The target was pig protein PIP-1, with the sequence: LECFQCQRVSASGVCESGKSFCQTQGSQQCFLRKVYEGDTVSYGHQGCSSLCVPMKFFRPNVTVDFRCCHDSPFCNKF

The starting design was a 69-residue minibinder: GKFKVRITEKNGEYFLYLESSGGLSDEEQLRITLRILEKMLKDPQYSEEFKKALKVMIETTKDLLEELQ

The site lay mostly on the target's β-strands. The binder's second strand paired with the backbone of target Pro54, Lys56 and Phe58. Its second helix crossed a hydrophobic patch of target Leu51, Val53, Met55, Phe57, Val64 and Phe66, then reached a more polar area around target Arg8, Arg33, Tyr43 and His45. Its first helix lay beside target Arg59. None of these binders was made or assayed; all structures and binding effects were computed.

## Trial 1: Ala53→Val and Thr60→Ala

Two substitutions in the binder's second helix, Ala53→Val and Thr60→Ala, were together predicted to impair binding severely. Ala53 had grazed target Val53 and Met55, and the bulkier valine grazed only the former. Binder Thr60 had rested against target Phe57 and Val64, whereas alanine met target Phe66 instead. Binder Asp63 also lost its hydrogen bond to target Tyr43. Crowding at position 53, lost packing at position 60 or both could have been responsible. The starting design remained the running best.

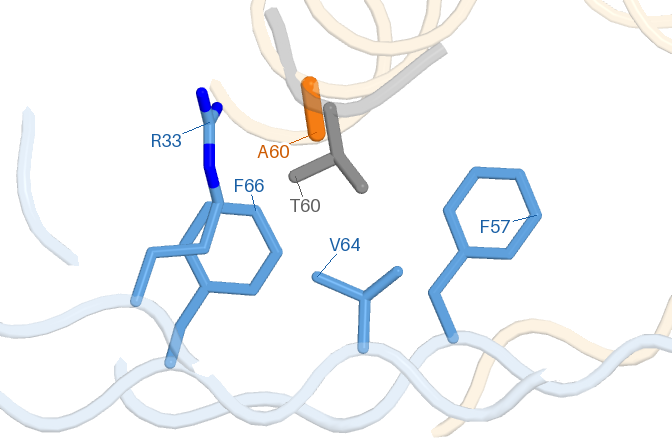
Binder Thr60→Ala is shown near target Arg33, Phe57, Val64 and Phe66, with the old side chain in gray, the new one in orange and target residues in blue. Only one of the repeated predictions is pictured each time, with dashes for its possible hydrogen bonds; the description keeps to bonds found in a majority of the models.

## Trial 2: Gln29→Glu

Gln29→Glu, in the binder's first helix, was predicted to improve binding. The glutamine had made no lasting contact with the target, while the glutamate just reached target Arg59. The two side chains are similar in size, so the likely benefit was the negative charge, which can attract an arginine even without close contact. This design became the running best.

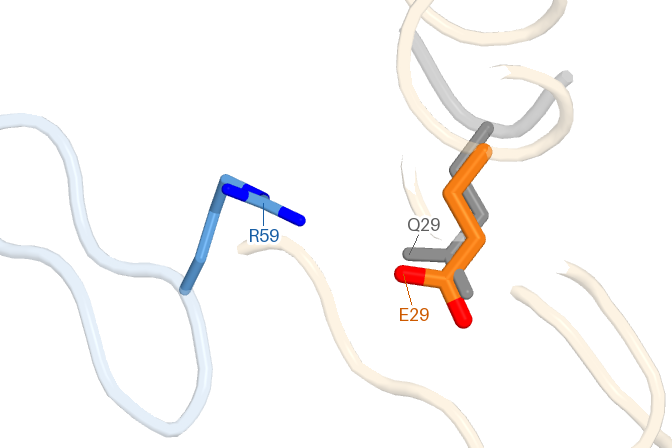
Binder Gln29→Glu is shown with target Arg59.

## Trial 3: Leu18→Val and Lys52→Met

Combining Leu18→Val in the binder's second strand with Lys52→Met in its second helix was predicted to be tolerated, with little net change. Valine kept the backbone hydrogen bond to target Phe58 and the contacts with target Phe57 and Arg59. Lys52 had lain against target Leu51 and Val53, and methionine retained only Val53. Binder Glu29 gained a salt bridge to target Arg59, but binder Asp26 lost contact with that arginine, and binder Asp63 with target His45. Gains and losses may have cancelled, and neither substitution was carried forward from this trial.

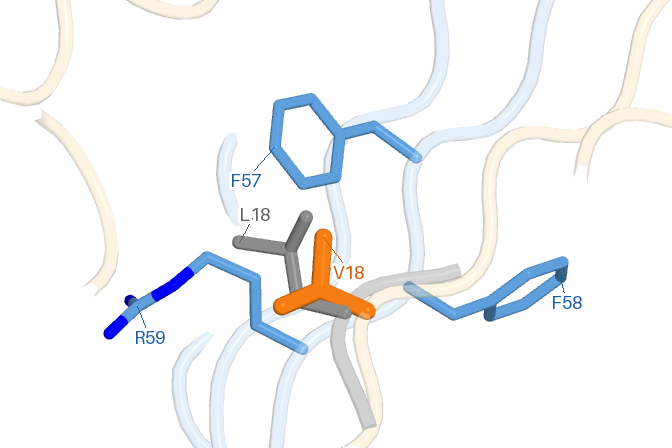
Binder Leu18→Val is shown beside target Phe57, Phe58 and Arg59.

## Trial 4: Asp63→Gln

With Asp63→Gln in its second helix, the binder scored about level with the running best. The aspartate had hydrogen-bonded to target Tyr43 and His45 and leaned against the histidine. Glutamine kept only the bond to Tyr43 but lay against both rings. This suggested that the negative charge was dispensable, and that contact with a ring could make up for a lost hydrogen bond. The substitution was not kept.

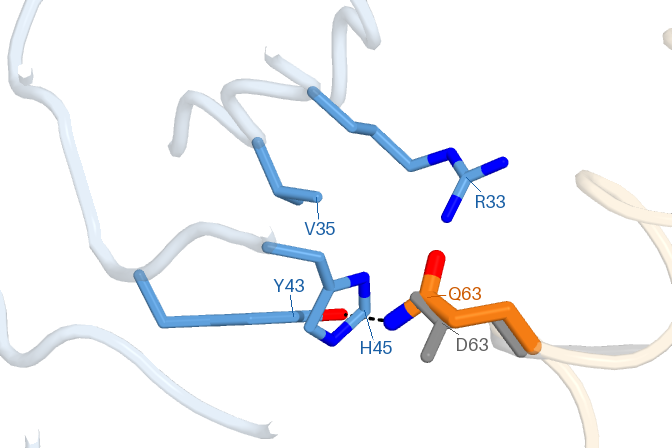
Binder Asp63→Gln is shown among target Arg33, Val35, Tyr43 and His45.

## Trial 5: Phe15→Trp

Phe15→Trp, in the binder's second strand, gave a poorer predicted binder. Phenylalanine had contacted both target Lys56 and Phe58, while tryptophan met only Phe58. Binder Asp26 also lost touch with target Arg59. An aromatic ring can lie favorably along a lysine side chain, and the larger indole perhaps could not do so while staying against Phe58. The running best kept Phe15.

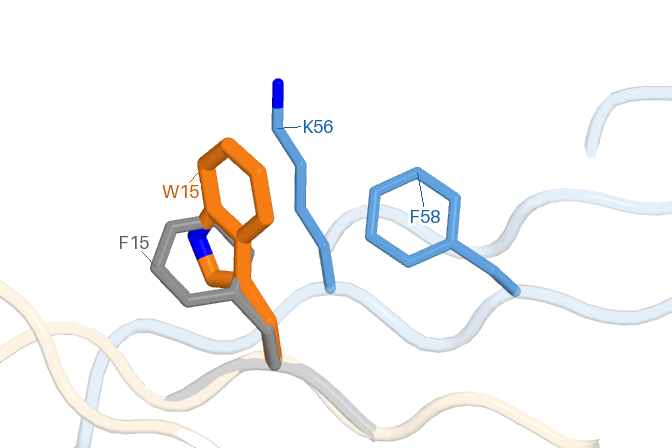
Binder Phe15→Trp is shown with target Lys56 and Phe58.

## Trial 6: Ala53→Met

The binder carrying Ala53→Met in its second helix scored far below the running best and was set aside. Methionine sat against target Val53, as alanine had in the running best, so its extra length found no new partner. Farther along the helix, binder Asp63 lost its hydrogen bond and packing with target His45. One interpretation was that a large side chain at position 53 disturbed how the helix sat on the target. That would also fit the valine in trial 1, although its effect had not been isolated.

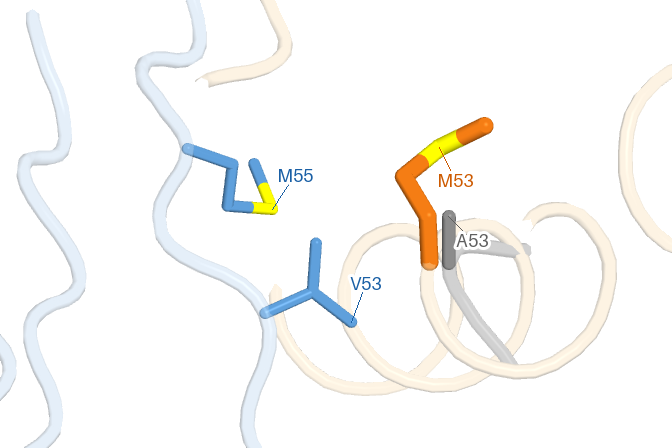
Binder Ala53→Met is shown next to target Val53 and Met55.

## Trial 7: Lys55→Phe

Lys55→Phe, also in the binder's second helix, was predicted to be advantageous. Both side chains rested on Leu51, in a target loop, but phenylalanine offered it a broad nonpolar face in place of a flexible, charged chain. That closer chemical match probably explained the gain, even though binder Lys52 and Val56 no longer touched the leucine. The running best now carried Glu29 and Phe55.

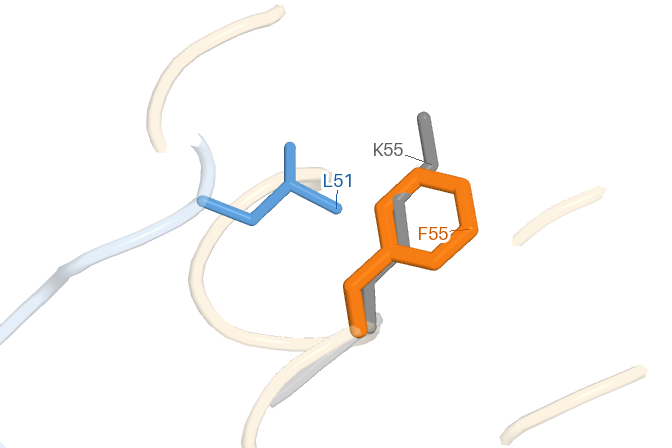
Binder Lys55→Phe is shown with target Leu51.

## Trial 8: Gln45→Lys

In a binder loop, Gln45→Lys was predicted to leave binding about the same. Neither residue made a persistent contact with the target, so the added positive charge had no evident partner. Binder Asp63 lost its packing against target His45 at no apparent cost. The running best was unchanged.

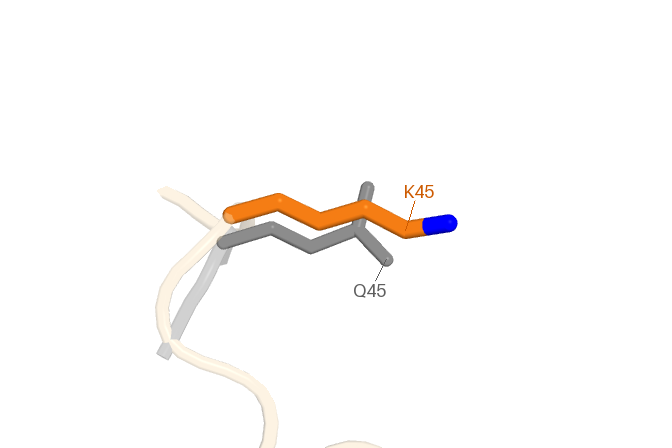
Binder Gln45→Lys is shown, with no target residue near enough to draw.

## Trial 9: Leu18→Val

Made alone, Leu18→Val in the binder's second strand was predicted to impair binding. As before, valine preserved the backbone bond to target Phe58 and touched target Phe57 and Arg59, so its own contacts did not explain the result. Elsewhere, binder Asp26 parted from target Arg59, binder Ala53 from target Val53 and binder Thr60 from target Met55, while binder Lys52 and Val56 regained target Leu51. Compared with trial 3, this hinted that the cost of the shorter side chain could be offset or altered by other residues. The running best kept Leu18.

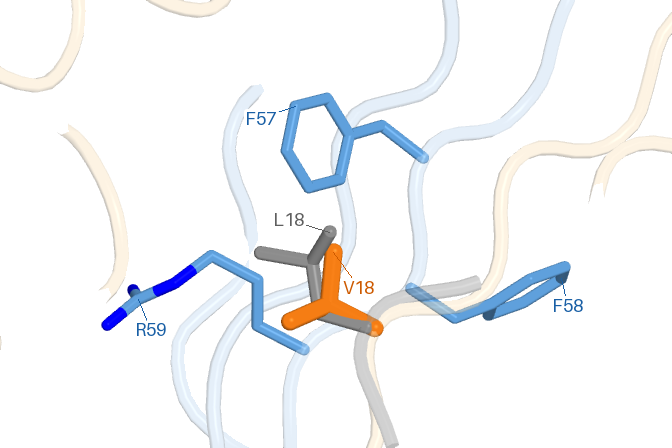
Binder Leu18→Val is shown with target Phe57, Phe58 and Arg59.

## Trial 10: Glu29→Gln

With Glu29→Gln restoring the original residue in its first helix, the binder was predicted to bind worse. The glutamate's light contact with target Arg59 disappeared, and neighboring binder Asp26 lost that arginine too. A salt bridge gained between binder Glu13 and target Lys56 evidently did not compensate. The result mirrored trial 2 and strengthened the inference that negative charge at position 29 helped. Glu29 stayed.

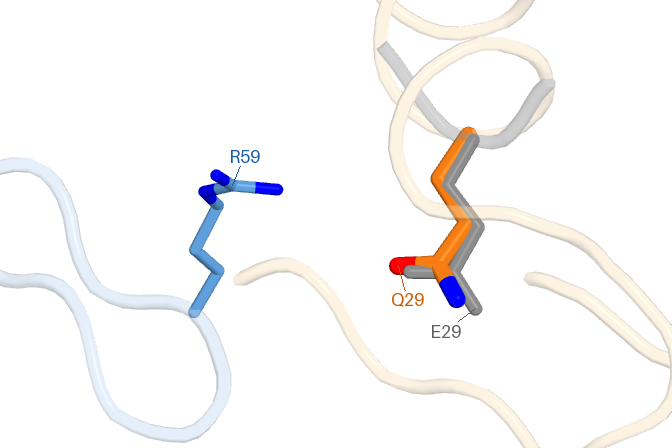
Binder Glu29→Gln is shown near target Arg59.

## Trial 11: Thr61→Val

Thr61→Val, in the binder's second helix, was predicted to be tolerated, without a clear benefit. Threonine had only brushed target Phe57, and valine, which has a methyl in place of the hydroxyl, made no regular target contact. Binder Leu30 gained contact with Phe57 as binder Thr60 lost it. Position 61 seemed too peripheral for this added hydrophobicity to matter, and the substitution was dropped.

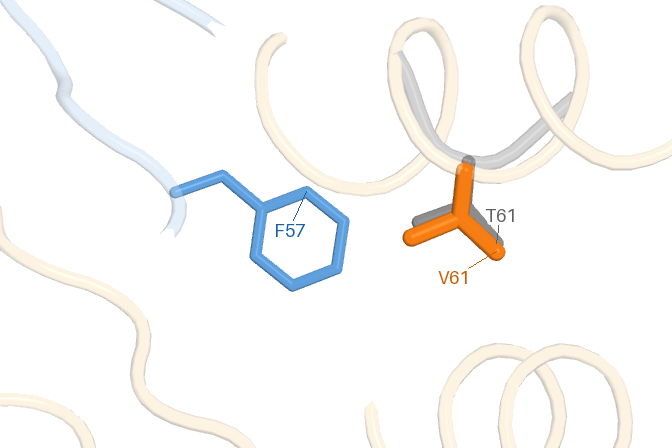
Binder Thr61→Val is shown with target Phe57.

## Trial 12: Tyr14→Val

Tyr14→Val, in the binder's second strand, was predicted to be damaging. The backbone hydrogen bonds to target Pro54 and Lys56 survived, but the tyrosine's contact with target Val53 was lost. Valine generally suits a β-strand, so the likelier problem was that it was too short to cover this part of the hydrophobic patch. The running best retained Tyr14.

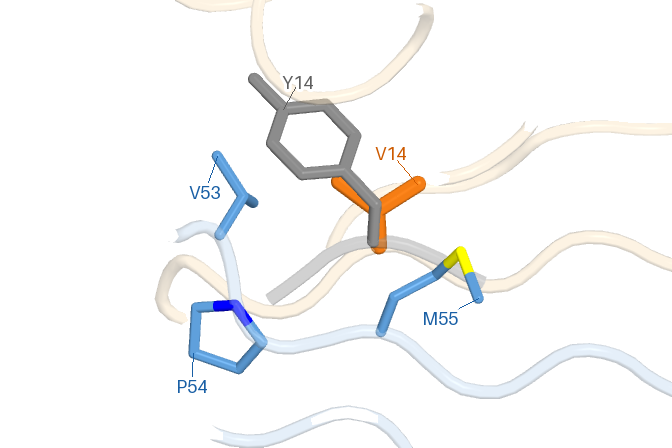
Binder Tyr14→Val is shown alongside target Val53, Pro54 and Met55.

## Trial 13: Arg31→Glu and Gln69→Asn

A binder with Arg31→Glu in its first helix and Gln69→Asn at its C-terminus scored much the same as the running best. Neither position engaged the target consistently, before or after. Unlike Glu29, the new glutamate found no target arginine, which suggested that the placement of an acid mattered more than the binder's overall charge. Neither substitution was kept.

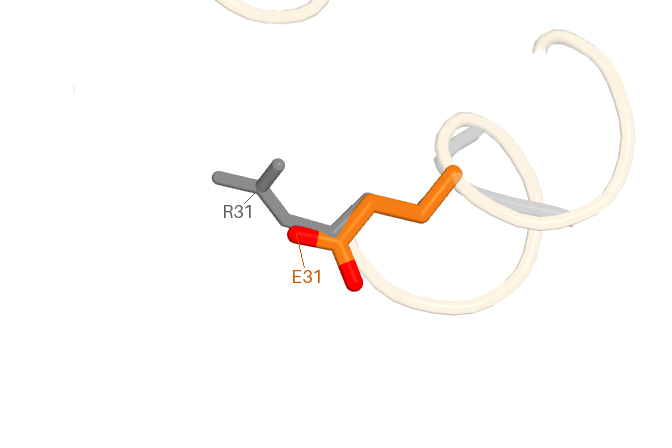
Binder Arg31→Glu is shown, with no target residue close enough to appear.

## Trial 14: Leu18→Val and Asp63→Phe

Pairing Leu18→Val in the binder's second strand with Asp63→Phe in its second helix produced a better predicted binder. Val18 kept its contact with target Phe57 and its backbone bond to target Phe58, but no longer reached target Arg59. Phe63 gave up the aspartate's hydrogen bonds to target Tyr43 and His45, still lay against both rings, and added target Arg33. Next to it, binder Leu64 gained contact with target Val35.

Because Leu18→Val alone had scored below the same running best, the gain most likely came from Phe63, though that substitution was never tried by itself. Tyrosine, histidine and arginine all have flat faces, which may explain why this polar area suited an aromatic ring, whereas glutamine had made little difference. Both substitutions were carried forward.

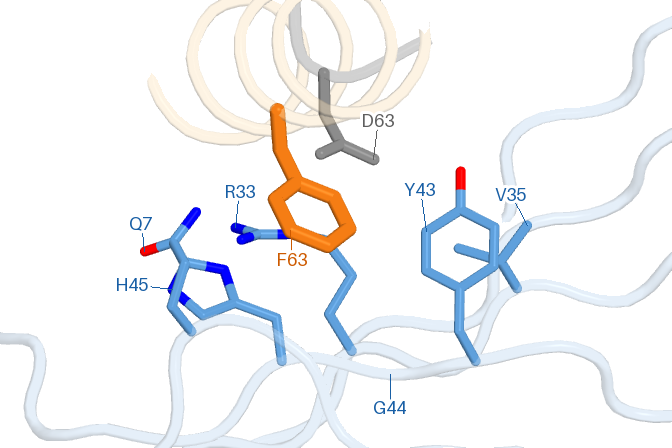
Binder Asp63→Phe is shown among target Gln7, Arg33, Val35, Tyr43, Gly44 and His45.

## The final design and what the target favored

The best design overall carried Leu18→Val, Gln29→Glu, Lys55→Phe and Asp63→Phe. It was predicted to bind far better than the starting design, and its interface was modelled with confidence.

Its sequence was: GKFKVRITEKNGEYFLYVESSGGLSDEEELRITLRILEKMLKDPQYSEEFKKALFVMIETTKFLLEELQ

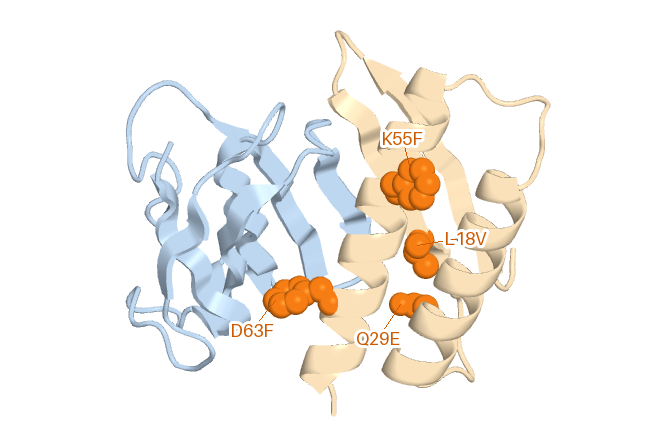
The whole final complex is shown with the target in pale blue, the binder in pale orange and the side chains that differ from the start as orange spheres.

The predictions favored a binder whose strand residues 14, 16 and 18 paired with the backbone of target Pro54, Lys56 and Phe58. Side chains along that strand mattered too: binder Tyr14 covered target Val53, and binder Phe15 spanned target Lys56 and Phe58. At position 18, leucine was preferred in the only direct comparison, despite the valine in the final design. In the first helix, an acid was favored at position 29, and in the final model both binder Glu29 and Asp26 formed salt bridges with target Arg59.

Along the second helix, the predictions favored a small residue at position 53, phenylalanine at 55 against target Leu51 and, by inference, phenylalanine at 63 against target Arg33, Tyr43 and His45. Binder Val56, Met57, Thr60 and Leu64 covered the hydrophobic patch. Salt bridges joined binder Glu13 to target Lys56 and Arg67, and binder Glu67 to target Arg8. None of these patch residues, nor Glu13 or Glu67, was varied alone, so their roles rested on modelled contacts.

The changes to avoid, by these predictions, were methionine at binder position 53, Ala53→Val combined with Thr60→Ala, valine at 14, tryptophan at 15 and removal of the charge at 29. The substitutions tried at binder positions 31, 45, 61 and 69, which had little or no target contact, made no clear predicted difference.